# Fitting an antibody around a loop phenylalanine on a pRiA4b Orf3-like protein

The most distinctive residue at this site is a phenylalanine in a loop, flanked by a glycine and a glutamate. It belongs to a bacterial plasmid pRiA4b Orf3-like domain-containing protein, and the binder is an antibody Fv. Every structure and binding effect here is computed, and nothing has been measured.

Target: MPRYFEFEIALCGIEPRIWRRLLLPTSATFHDLHVAIQDSCNWMDAHLYLFLDLTRQVIAGVSGEKNEHGEPDPDARKVKLSKYFRNGFETVCVYLYDFGDAWELLIVLNQTVELEEYFERRLVDGQRAFPPEDCGGLPGYEECVRVASGGRDTQGLREWLDGWHPEKFDLEETRHLLDVAVEARRFVQESLKGKVPPLE

Starting Fv: VH: EVKLLESGGGLVKPGGSLKLSCTASGIKFSYYSMSWVRQIPEKRLEWVASIGVFGRTNYPDSVAGRFTISRDNVRNILYLQMSSLRSEDTALYYCARNDALDYWGQGTLVTVSS VL: DIVMTQAAFSNPVTLGTSASISCRSTKSLVDEYGIYPLYWYLQKPGQSPQLLIYQLSNRASGVPNRFSSSGSGTDFTLRISRVEAEDVGVYYCAQLLENTVTFGGGTKLEIK

Backbone model:
């Protein structure tokens, strides 16, 4: 029977928690987790990212940087989640996305489950909306919240938000988008075989 | 430097209640799971509670229903609310960090005696 | 519950020689990924416990390489290759399988 890691992720620095609960195969990579996070947060995968342990050492990522010995960070596409996440009370790491906006998410392994159904990922539950992509970090998020809640909008931000609201999260709609995004990526990759070189 | 400092221990009669605190400094407290472990002086260690970064709790059967672990991430304080205390709860109570218990405080003594 | 068993005392050792401390569990500790959630702690006189070894064989930060740990199934051994005076104390093994923590009774290291 296929086995899945159940992750809970939450944005640091904002209360009440903005969070998602995800299932990924125990065979998945850190890149697979990154993509699932992006899609569950309605982010556009437009920036570099790292997974860090609690001492701020890089577990895996795509940063474009080299360490102090001239070695690149471990490639998230090649590092399995099972290399880091273990059974026990709690395994925790930090997901750092967009080094300018510096979003940090805590990622916790809740449990490992066996299910008869095969899937590449699944959104189980969540609450609240993650900050809009490129909103300008915590200060920009606070401005988005103020405007979405009916505050004065001197910069046309309300139109840019396009209906975003800090408390608006629809589980079924987001789950559907995750399913569609997986299929769309497969379709694009199959359509591009032999026509466009891989981006890496 | 990481520092964990327990307080709130003391003498209490059987059936009584006591609330322990552990103040954390030198770390981003909200990033770490935390545990309470107790020790009868120079004897065995016994895990009594854990709390996760998102508030999930876990207890052994010996204290389940009597002890409650909680955390205040604003003040960086870990708590242990103990009720229905028994003489066998007499111990030095440590707070410890992470699943691996990789940092420990100095402990606070709880004595349950008539 | 998984019970962890240790002898209360090690054989006394001469400074600079090796020592071994045994730990046994009532259930195999290996998980599905081949990892043992077995941990070793040292409590020096008058101090709090400190982590020495995590997940069977990994040394915690700052722990000298003269400490090592091995084992499989239900039998585990902590080895100290060149015992120093600062190594005196009580050594505890612990298991973290099944979302519980269970400690052994501790083994006191004695110097001749």
């Amino acid at each position: 029977m296929p086995r899945y890691f159940e992750f809970e992720i939450a944005l640091c620095g904002i209360e009440p928690r903005i969070w998602r609960r995800l299932l990924l195969p125990t065979s998945a990579t850190f890149h697979d987790l990154h993509v699932a996070i992006q899609d569950s947060c309605n982010w556009m995968d437009a920036h570099l990212y790292l997974f860090l342990d609690l001492t701020r050492q890089v577990i895996a990522g795509v940063s474009g940087e080299k360490n102090e010995h001239g070695e690149p960070d471990p490639d998230a596409r090649k590092v399995k989640l099972s290399k880091y996440f273990r059974n026990g009370f709690e395994t925790v790491c930090v997901y750092l996305y967009d080094f300018g906006d510096a979003w940090e998410l805590l990622i916790v392994l809740n449990q490992t489950v066996e299910l008869e159904e095969y899937f590449e990922r699944r959104l189980v539950d969540g609450q609240r909306a993650f900050p809009p992509e490129d909103c300008g970090g915590l200060p920009g998020y606070e401005e988005c919240v103020r405007v979405a809640s009916g505050g004065r909008d001197t910069q046309g931000l309300r139109e840019w938000l396009d209906g975003w609201h800090p408390e608006k999260f629809d589980l079924e709609e987001t789950r559907h988008l995750l399913d569609v995004a997986v299929e769309a990526r497969r379709f694009v990759q199959e359509s591009l075989k032999g026509k466009v070189p891989p981006l890496e | 430097e990481v520092k964990l400092l327990e307080s709130g221990g003391g003498l209490v009669k059987p059936g009584g209640s006591l609330k322990l605190s552990c103040t954390a400094s030198g770390i981003k407290f909200s990033y770490y799971s935390m545990s309470w472990v107790r020790q009868i002086p120079e004897k065995r260690l016994e895990w009594v509670a854990s709390i996760g970064v998102f508030g999930r709790t876990n207890y052994p059967d010996s204290v389940a229903g009597r002890f409650t672990i909680s955390r205040d991430n604003v003040r960086n304080i870990l708590y242990l609310q103990m009720s229905s205390l028994r003489s066998e709860d007499t111990a030095l109570y440590y707070c410890a960090r992470n699943d691996a218990l990789d940092y420990w405080g100095q402990g606070t003594l709880v004595t349950v005696s008539s | 519950d998984i019970v962890m068993t240790q002898a209360a005392f090690s054989n006394p050792v001469t400074l600079g020689t090796s020592a071994s401390i045994s730990c046994r569990s009532t259930k195999s500790l290996v998980d599905e990924y081949g990892i043992y959630p077995l941990y070793w702690y040292l409590q020096k006189p008058g101090q709090s416990p400190q982590l020495l070894i995590y997940q069977l064989s990994n040394r915690a930060s700052g722990v000298p390489n003269r400490f090592s740990s091995s084992g499989s199934g239900t039998d585990f051994t902590l080895r100290i290759s060149r015992v120093e005076a600062e190594d005196v104390g009580v050594y505890y093994c612990a298991q973290l399988l099944e979302n519980t923590v269970t400690f052994g009774g501790g083994t006191k290291l004695e110097i001749k």

Numbering runs sequentially along each chain. H: and L: mark the binder's heavy and light chains, and residues without a prefix are the target's.

In the starting model, that phenylalanine, F89, is surrounded by H:S33, H:S50, H:N58 and H:D99. Nearby, H:Y31, H:V53 and H:F54 lie against the target's strands, while CDR-L1 reaches R3, F5 and R86. Each candidate is one mutation made on the running best and compared with it.

## The light-chain side

Following L:V101->F, predicted binding to the target is enhanced. Neither valine nor phenylalanine keeps a steady target contact from this CDR-L3 position, though L:L96 now packs against G88. The larger ring may adjust how the loop sits, which would make the benefit indirect. This candidate becomes the running best.

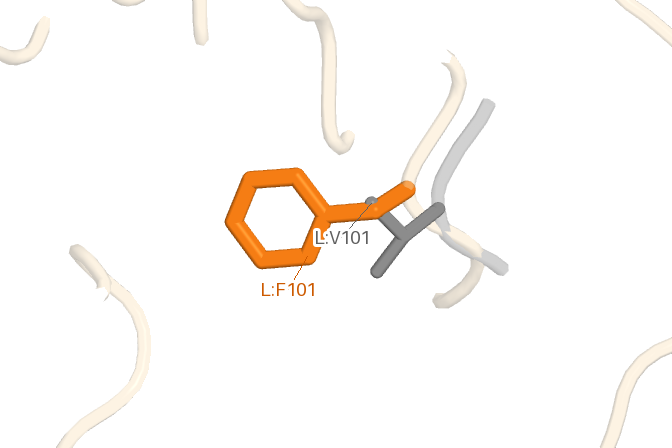
L:V101->F has no target residue near enough to draw; in the close-ups the old side chain is gray, the new one orange and target residues blue. The close-ups each come from a single predicted structure, whose polar contacts are dashed; the text counts only contacts that most of the models share.

The predicted verdict on L:Y33->F is improved binding. In the running best, this CDR-L1 tyrosine rests on F5 and S82. Phenylalanine keeps both and adds T26, while L:N99 picks up F89. The hydroxyl has no hydrogen bond to the target, so removing it plausibly lets the ring settle without burying an unpaired polar group. T26 is only a partial explanation, since the tyrosine also touches it in the starting model. The mutation is carried forward alongside L:V101->F.

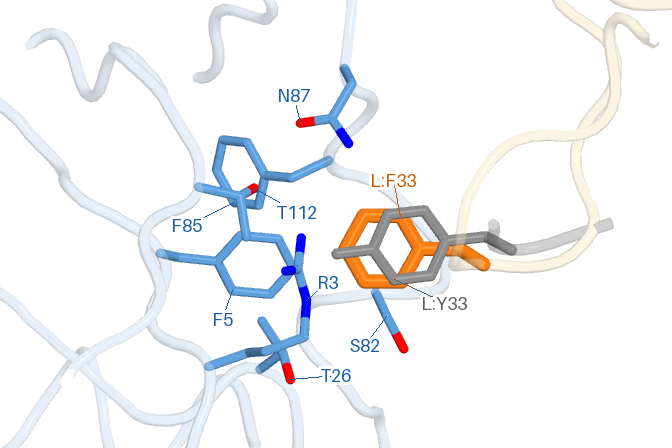
L:Y33->F with target residues including F5, T26 and S82.

## CDR-H2 and CDR-H3 at the F89 loop

Set against the running best, H:I51->M is about indistinguishable in predicted binding. Isoleucine only grazes F89 from CDR-H2, and methionine does the same. Swapping one hydrophobic side chain for another seems to matter little with so little contact, and the isoleucine stays.

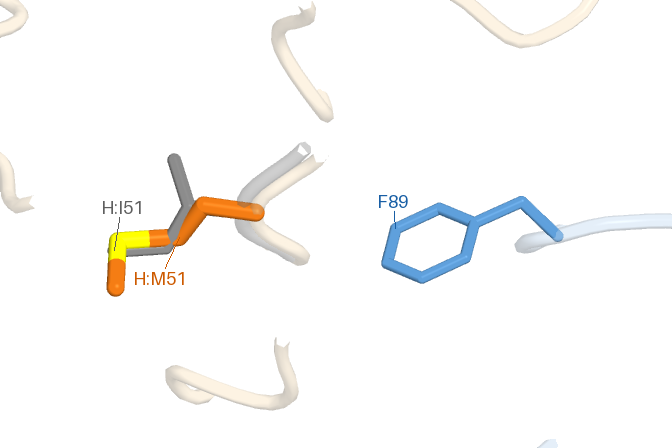
H:I51->M near target F89.

Put simply, H:D99->K is predicted to make the binder stick far less tightly. The CDR-H3 aspartate packs against F89 and E90 and hydrogen-bonds to the backbone of both. Lysine retains the packing and a backbone bond at F89 and finds a new bond to T91, but it lets go of E90. H:S33, H:S50 and H:R56 also lose contacts with F89.

A positive charge beside a glutamate looks attractive on paper. However, a compact carboxylate can accept hydrogen bonds from backbone NH groups, and a long amine cannot do that job. The lysine probably unsettles the whole pocket, and it is dropped.

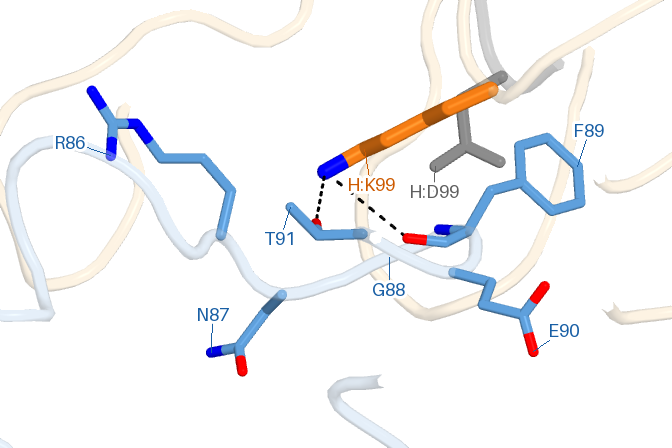
H:D99->K with the target stretch from R86 to T91.

With H:D99->Y in place, predicted binding falls sharply. Tyrosine still packs on F89 and E90, but it makes neither of the aspartate's backbone bonds, and H:S33, H:S50 and H:R56 again lose contacts with F89. On the light chain, L:L96 gains F89 and L:N99 forms a backbone-to-backbone bond with G88. That pattern suggests the loop is shifted toward the light chain, into a poorer fit. The aspartate stays.

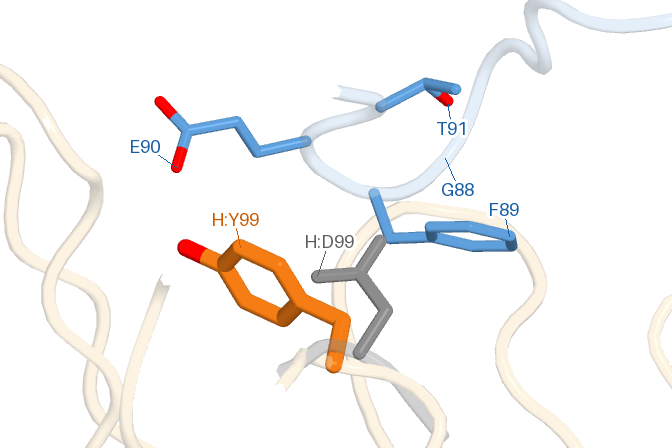
H:D99->Y with target G88, F89, E90 and T91.

Following H:G52->S, modelled binding is greatly reduced. This CDR-H2 glycine only brushes F89 and E90. Serine packs directly on F89, and H:D99 loses its bond to the F89 backbone. My reading is that glycine leaves space the target loop needs, so even a small side chain nudges the loop out of register. The running best keeps its glycine.

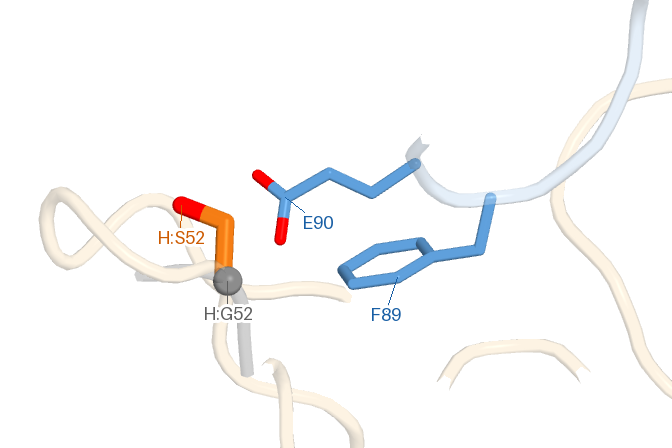
H:G52->S beside target F89 and E90.

## The F89 pocket and the neighbouring strands

For H:S33->N, the computed verdict is roughly steady binding. The CDR-H1 serine packs on F89. Asparagine does so too, and also contacts E90 and hydrogen-bonds to its backbone. The extra bond brings no clear gain, perhaps because the amide gives up bonds to water to make it. The mutation is not kept.

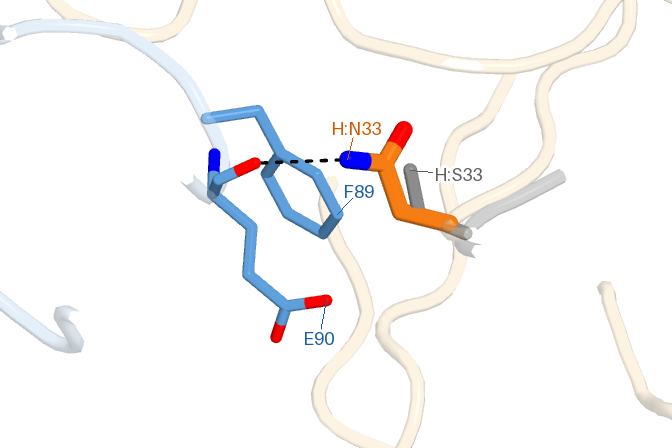
H:S33->N with target F89 and E90.

The H:S50->T candidate proves hard to tell from the running best in predicted binding. Both side chains pack against F89 from CDR-H2. The added methyl is accommodated, although H:D99 stops packing on E90 and L:N99 loses F89. Those peripheral changes apparently cost little, and the serine remains.

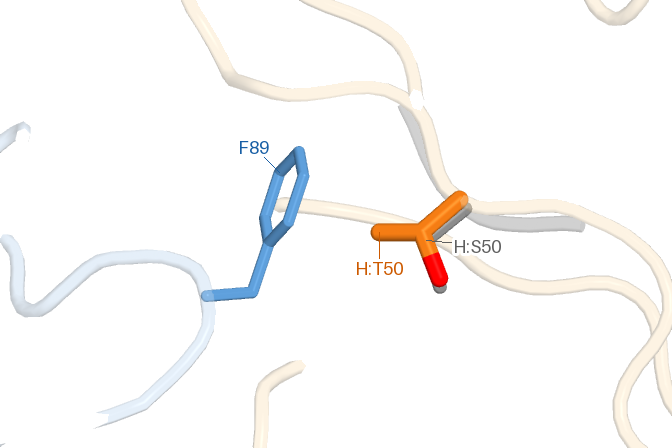
H:S50->T against target F89.

In plain terms, H:V53->L is expected to loosen the binder's hold a great deal. Valine, in CDR-H2, hydrogen-bonds to E90 through its own backbone and packs on the strand residues V92 and V108. Leucine preserves all of this and adds L106, so the contacts alone do not explain the loss. Its longer reach may crowd the strands, or the loop may prefer a beta-branched residue. Valine is retained.

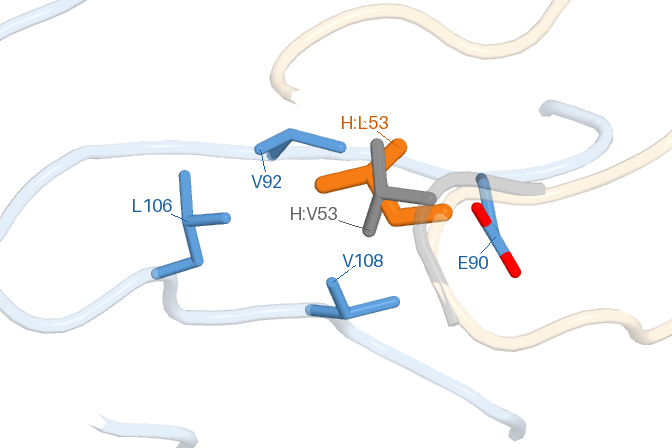
H:V53->L with target E90, V92, L106 and V108.

With H:S33->A in place, predicted binding stays about level. Alanine packs on F89 just as serine does. Taken with the asparagine result, this suggests that the position supplies a modest wall for the ring and has no particular need for a hydroxyl. The running best is unchanged.

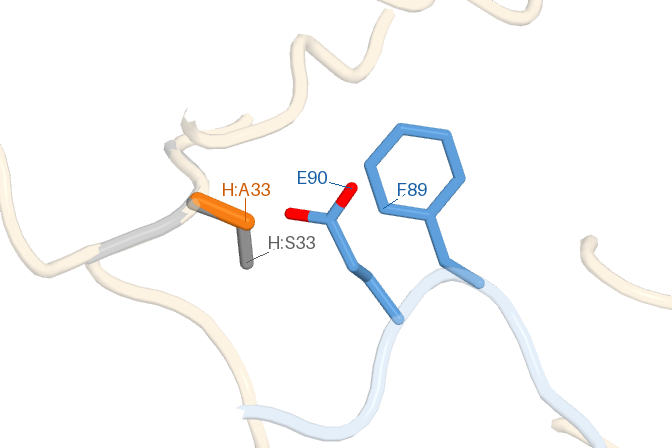
H:S33->A near target F89 and E90.

Following H:S50->F, computed binding is essentially unaltered. Serine touches only F89, whereas the ring reaches E90 as well. The surroundings rearrange: H:W47, L:L96 and L:F101 gain contact with F89, H:S33 and H:N58 lose it, and L:E32 loses a hydrogen bond to N87. It looks like one pocket lining traded for another of similar value, and the mutation is not carried forward.

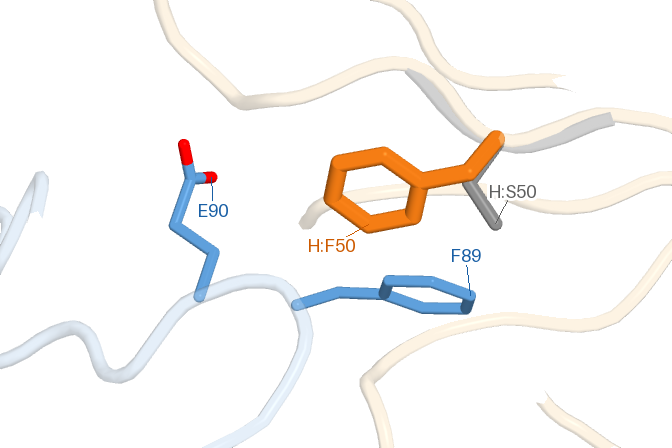
H:S50->F with target F89 and E90.

The predicted verdict on H:S30->F is that binding holds about steady. This CDR-H1 serine just skims L106, and phenylalanine only skims C12 and L106. Next door, H:Y31 gives up C12 and gains a hydrogen bond to the target's R56, while H:V53 picks up L106. The new ring probably lies too far toward the edge to bury much surface, so serine stays.

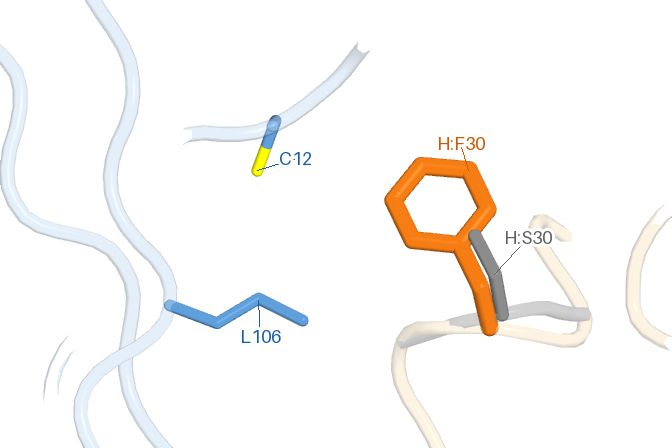
H:S30->F near target C12 and L106.

## CDR-H3 and the walls around F89

Compared with the running best, H:D99->P is inferior in predicted binding, though by less than the lysine or tyrosine. Proline loses the aspartate's backbone bonds and packing, leaving only a faint touch on E90. H:N58 also loses F89, while H:S33 gains a hydrogen bond to E90 and H:R56 gains one to the N110 backbone.

None of these replacements reproduces the aspartate's hold on the backbone of both F89 and E90, which is the likely shared cause. Proline may cost less because it is compact enough to leave H:S33 and H:S50 against F89. It is not kept.

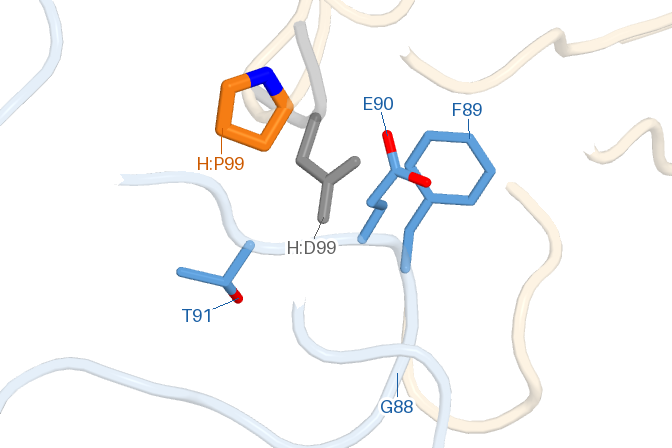
H:D99->P with target G88, F89, E90 and T91.

Put simply, H:N58->L should leave the binder sticking about as before, according to the prediction. Asparagine and leucine both pack on F89 from CDR-H2, and the only other change is that L:N99 loses that ring. The two are similar in size, so shape may count for more than polarity here. The asparagine stays.

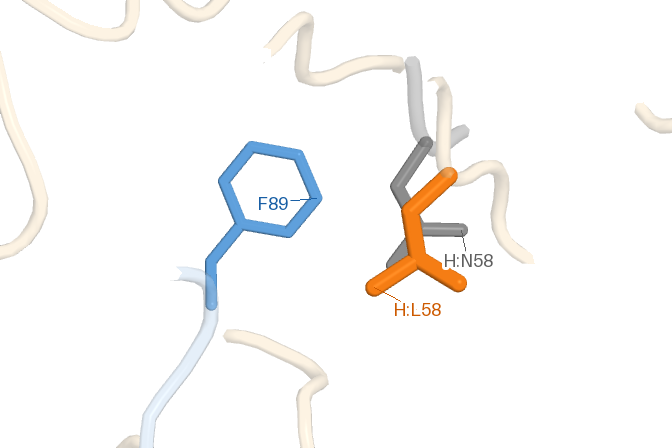
H:N58->L against target F89.

With H:S33->Y in place, modelled binding falls. Tyrosine packs on E90 in place of serine's contact with F89. H:S50 and H:N58 lose F89 too, H:R56 moves its hydrogen bond from the F89 backbone to that of N110, and L:L96 gains F89. Since alanine and asparagine are tolerated, bulk is the likely problem: the tyrosine seems to displace F89 from its heavy-chain seat. The mutation is dropped.

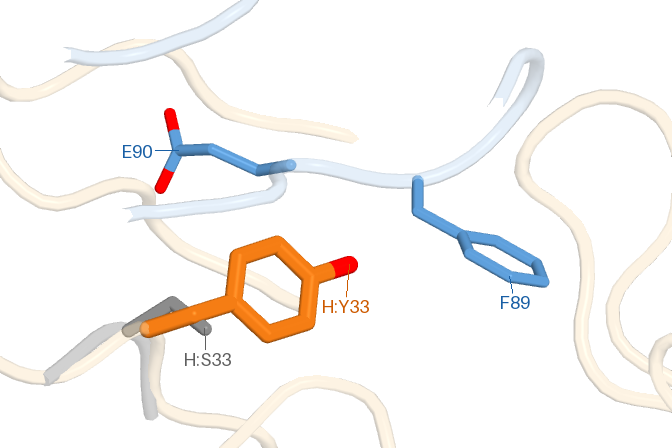
H:S33->Y with target F89 and E90.

## The resulting Fv

The best design overall is L:V101->F/L:Y33->F, with the heavy chain unchanged. It is predicted to bind far better than the starting Fv, and its interface is modelled with confidence.

Final Fv: VH: EVKLLESGGGLVKPGGSLKLSCTASGIKFSYYSMSWVRQIPEKRLEWVASIGVFGRTNYPDSVAGRFTISRDNVRNILYLQMSSLRSEDTALYYCARNDALDYWGQGTLVTVSS VL: DIVMTQAAFSNPVTLGTSASISCRSTKSLVDEFGIYPLYWYLQKPGQSPQLLIYQLSNRASGVPNRFSSSGSGTDFTLRISRVEAEDVGVYYCAQLLENTFTFGGGTKLEIK

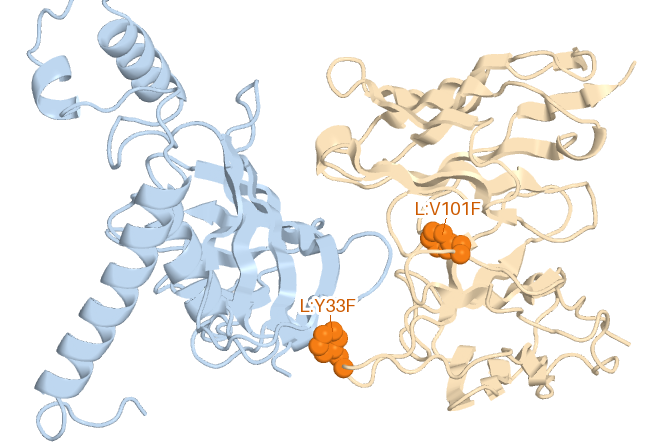
The whole final complex, with the target pale blue, the binder pale orange and the side chains that differ from the start as orange spheres.

## What this target wants

The predictions favor a binder that cradles F89 and holds the backbone around it. That means aspartate at H:99, glycine at H:52 and a small or medium side chain at H:33. H:50 and H:58 line the same pocket but accept both polar and hydrophobic residues, and H:30 and H:51 are indifferent to the changes tried.

On the strands, valine is favored at H:53, against V92 and V108. H:F54 covers E8, A10, R17, L106 and V108, while H:Y31 packs on C12, L54, V94 and L106 and hydrogen-bonds to E104. H:Y32 holds L54, and L:E32 forms a salt bridge with R3. Apart from H:53, these positions are not mutated, so their importance is inferred from contacts alone.

On the light chain, the predictions favor phenylalanine at L:33, against F5, T26 and S82, and at L:101, where it probably acts indirectly. They argue against replacing H:D99 with lysine, tyrosine or proline, and against adding bulk as serine at H:52, leucine at H:53 or tyrosine at H:33, even when the model shows a new contact.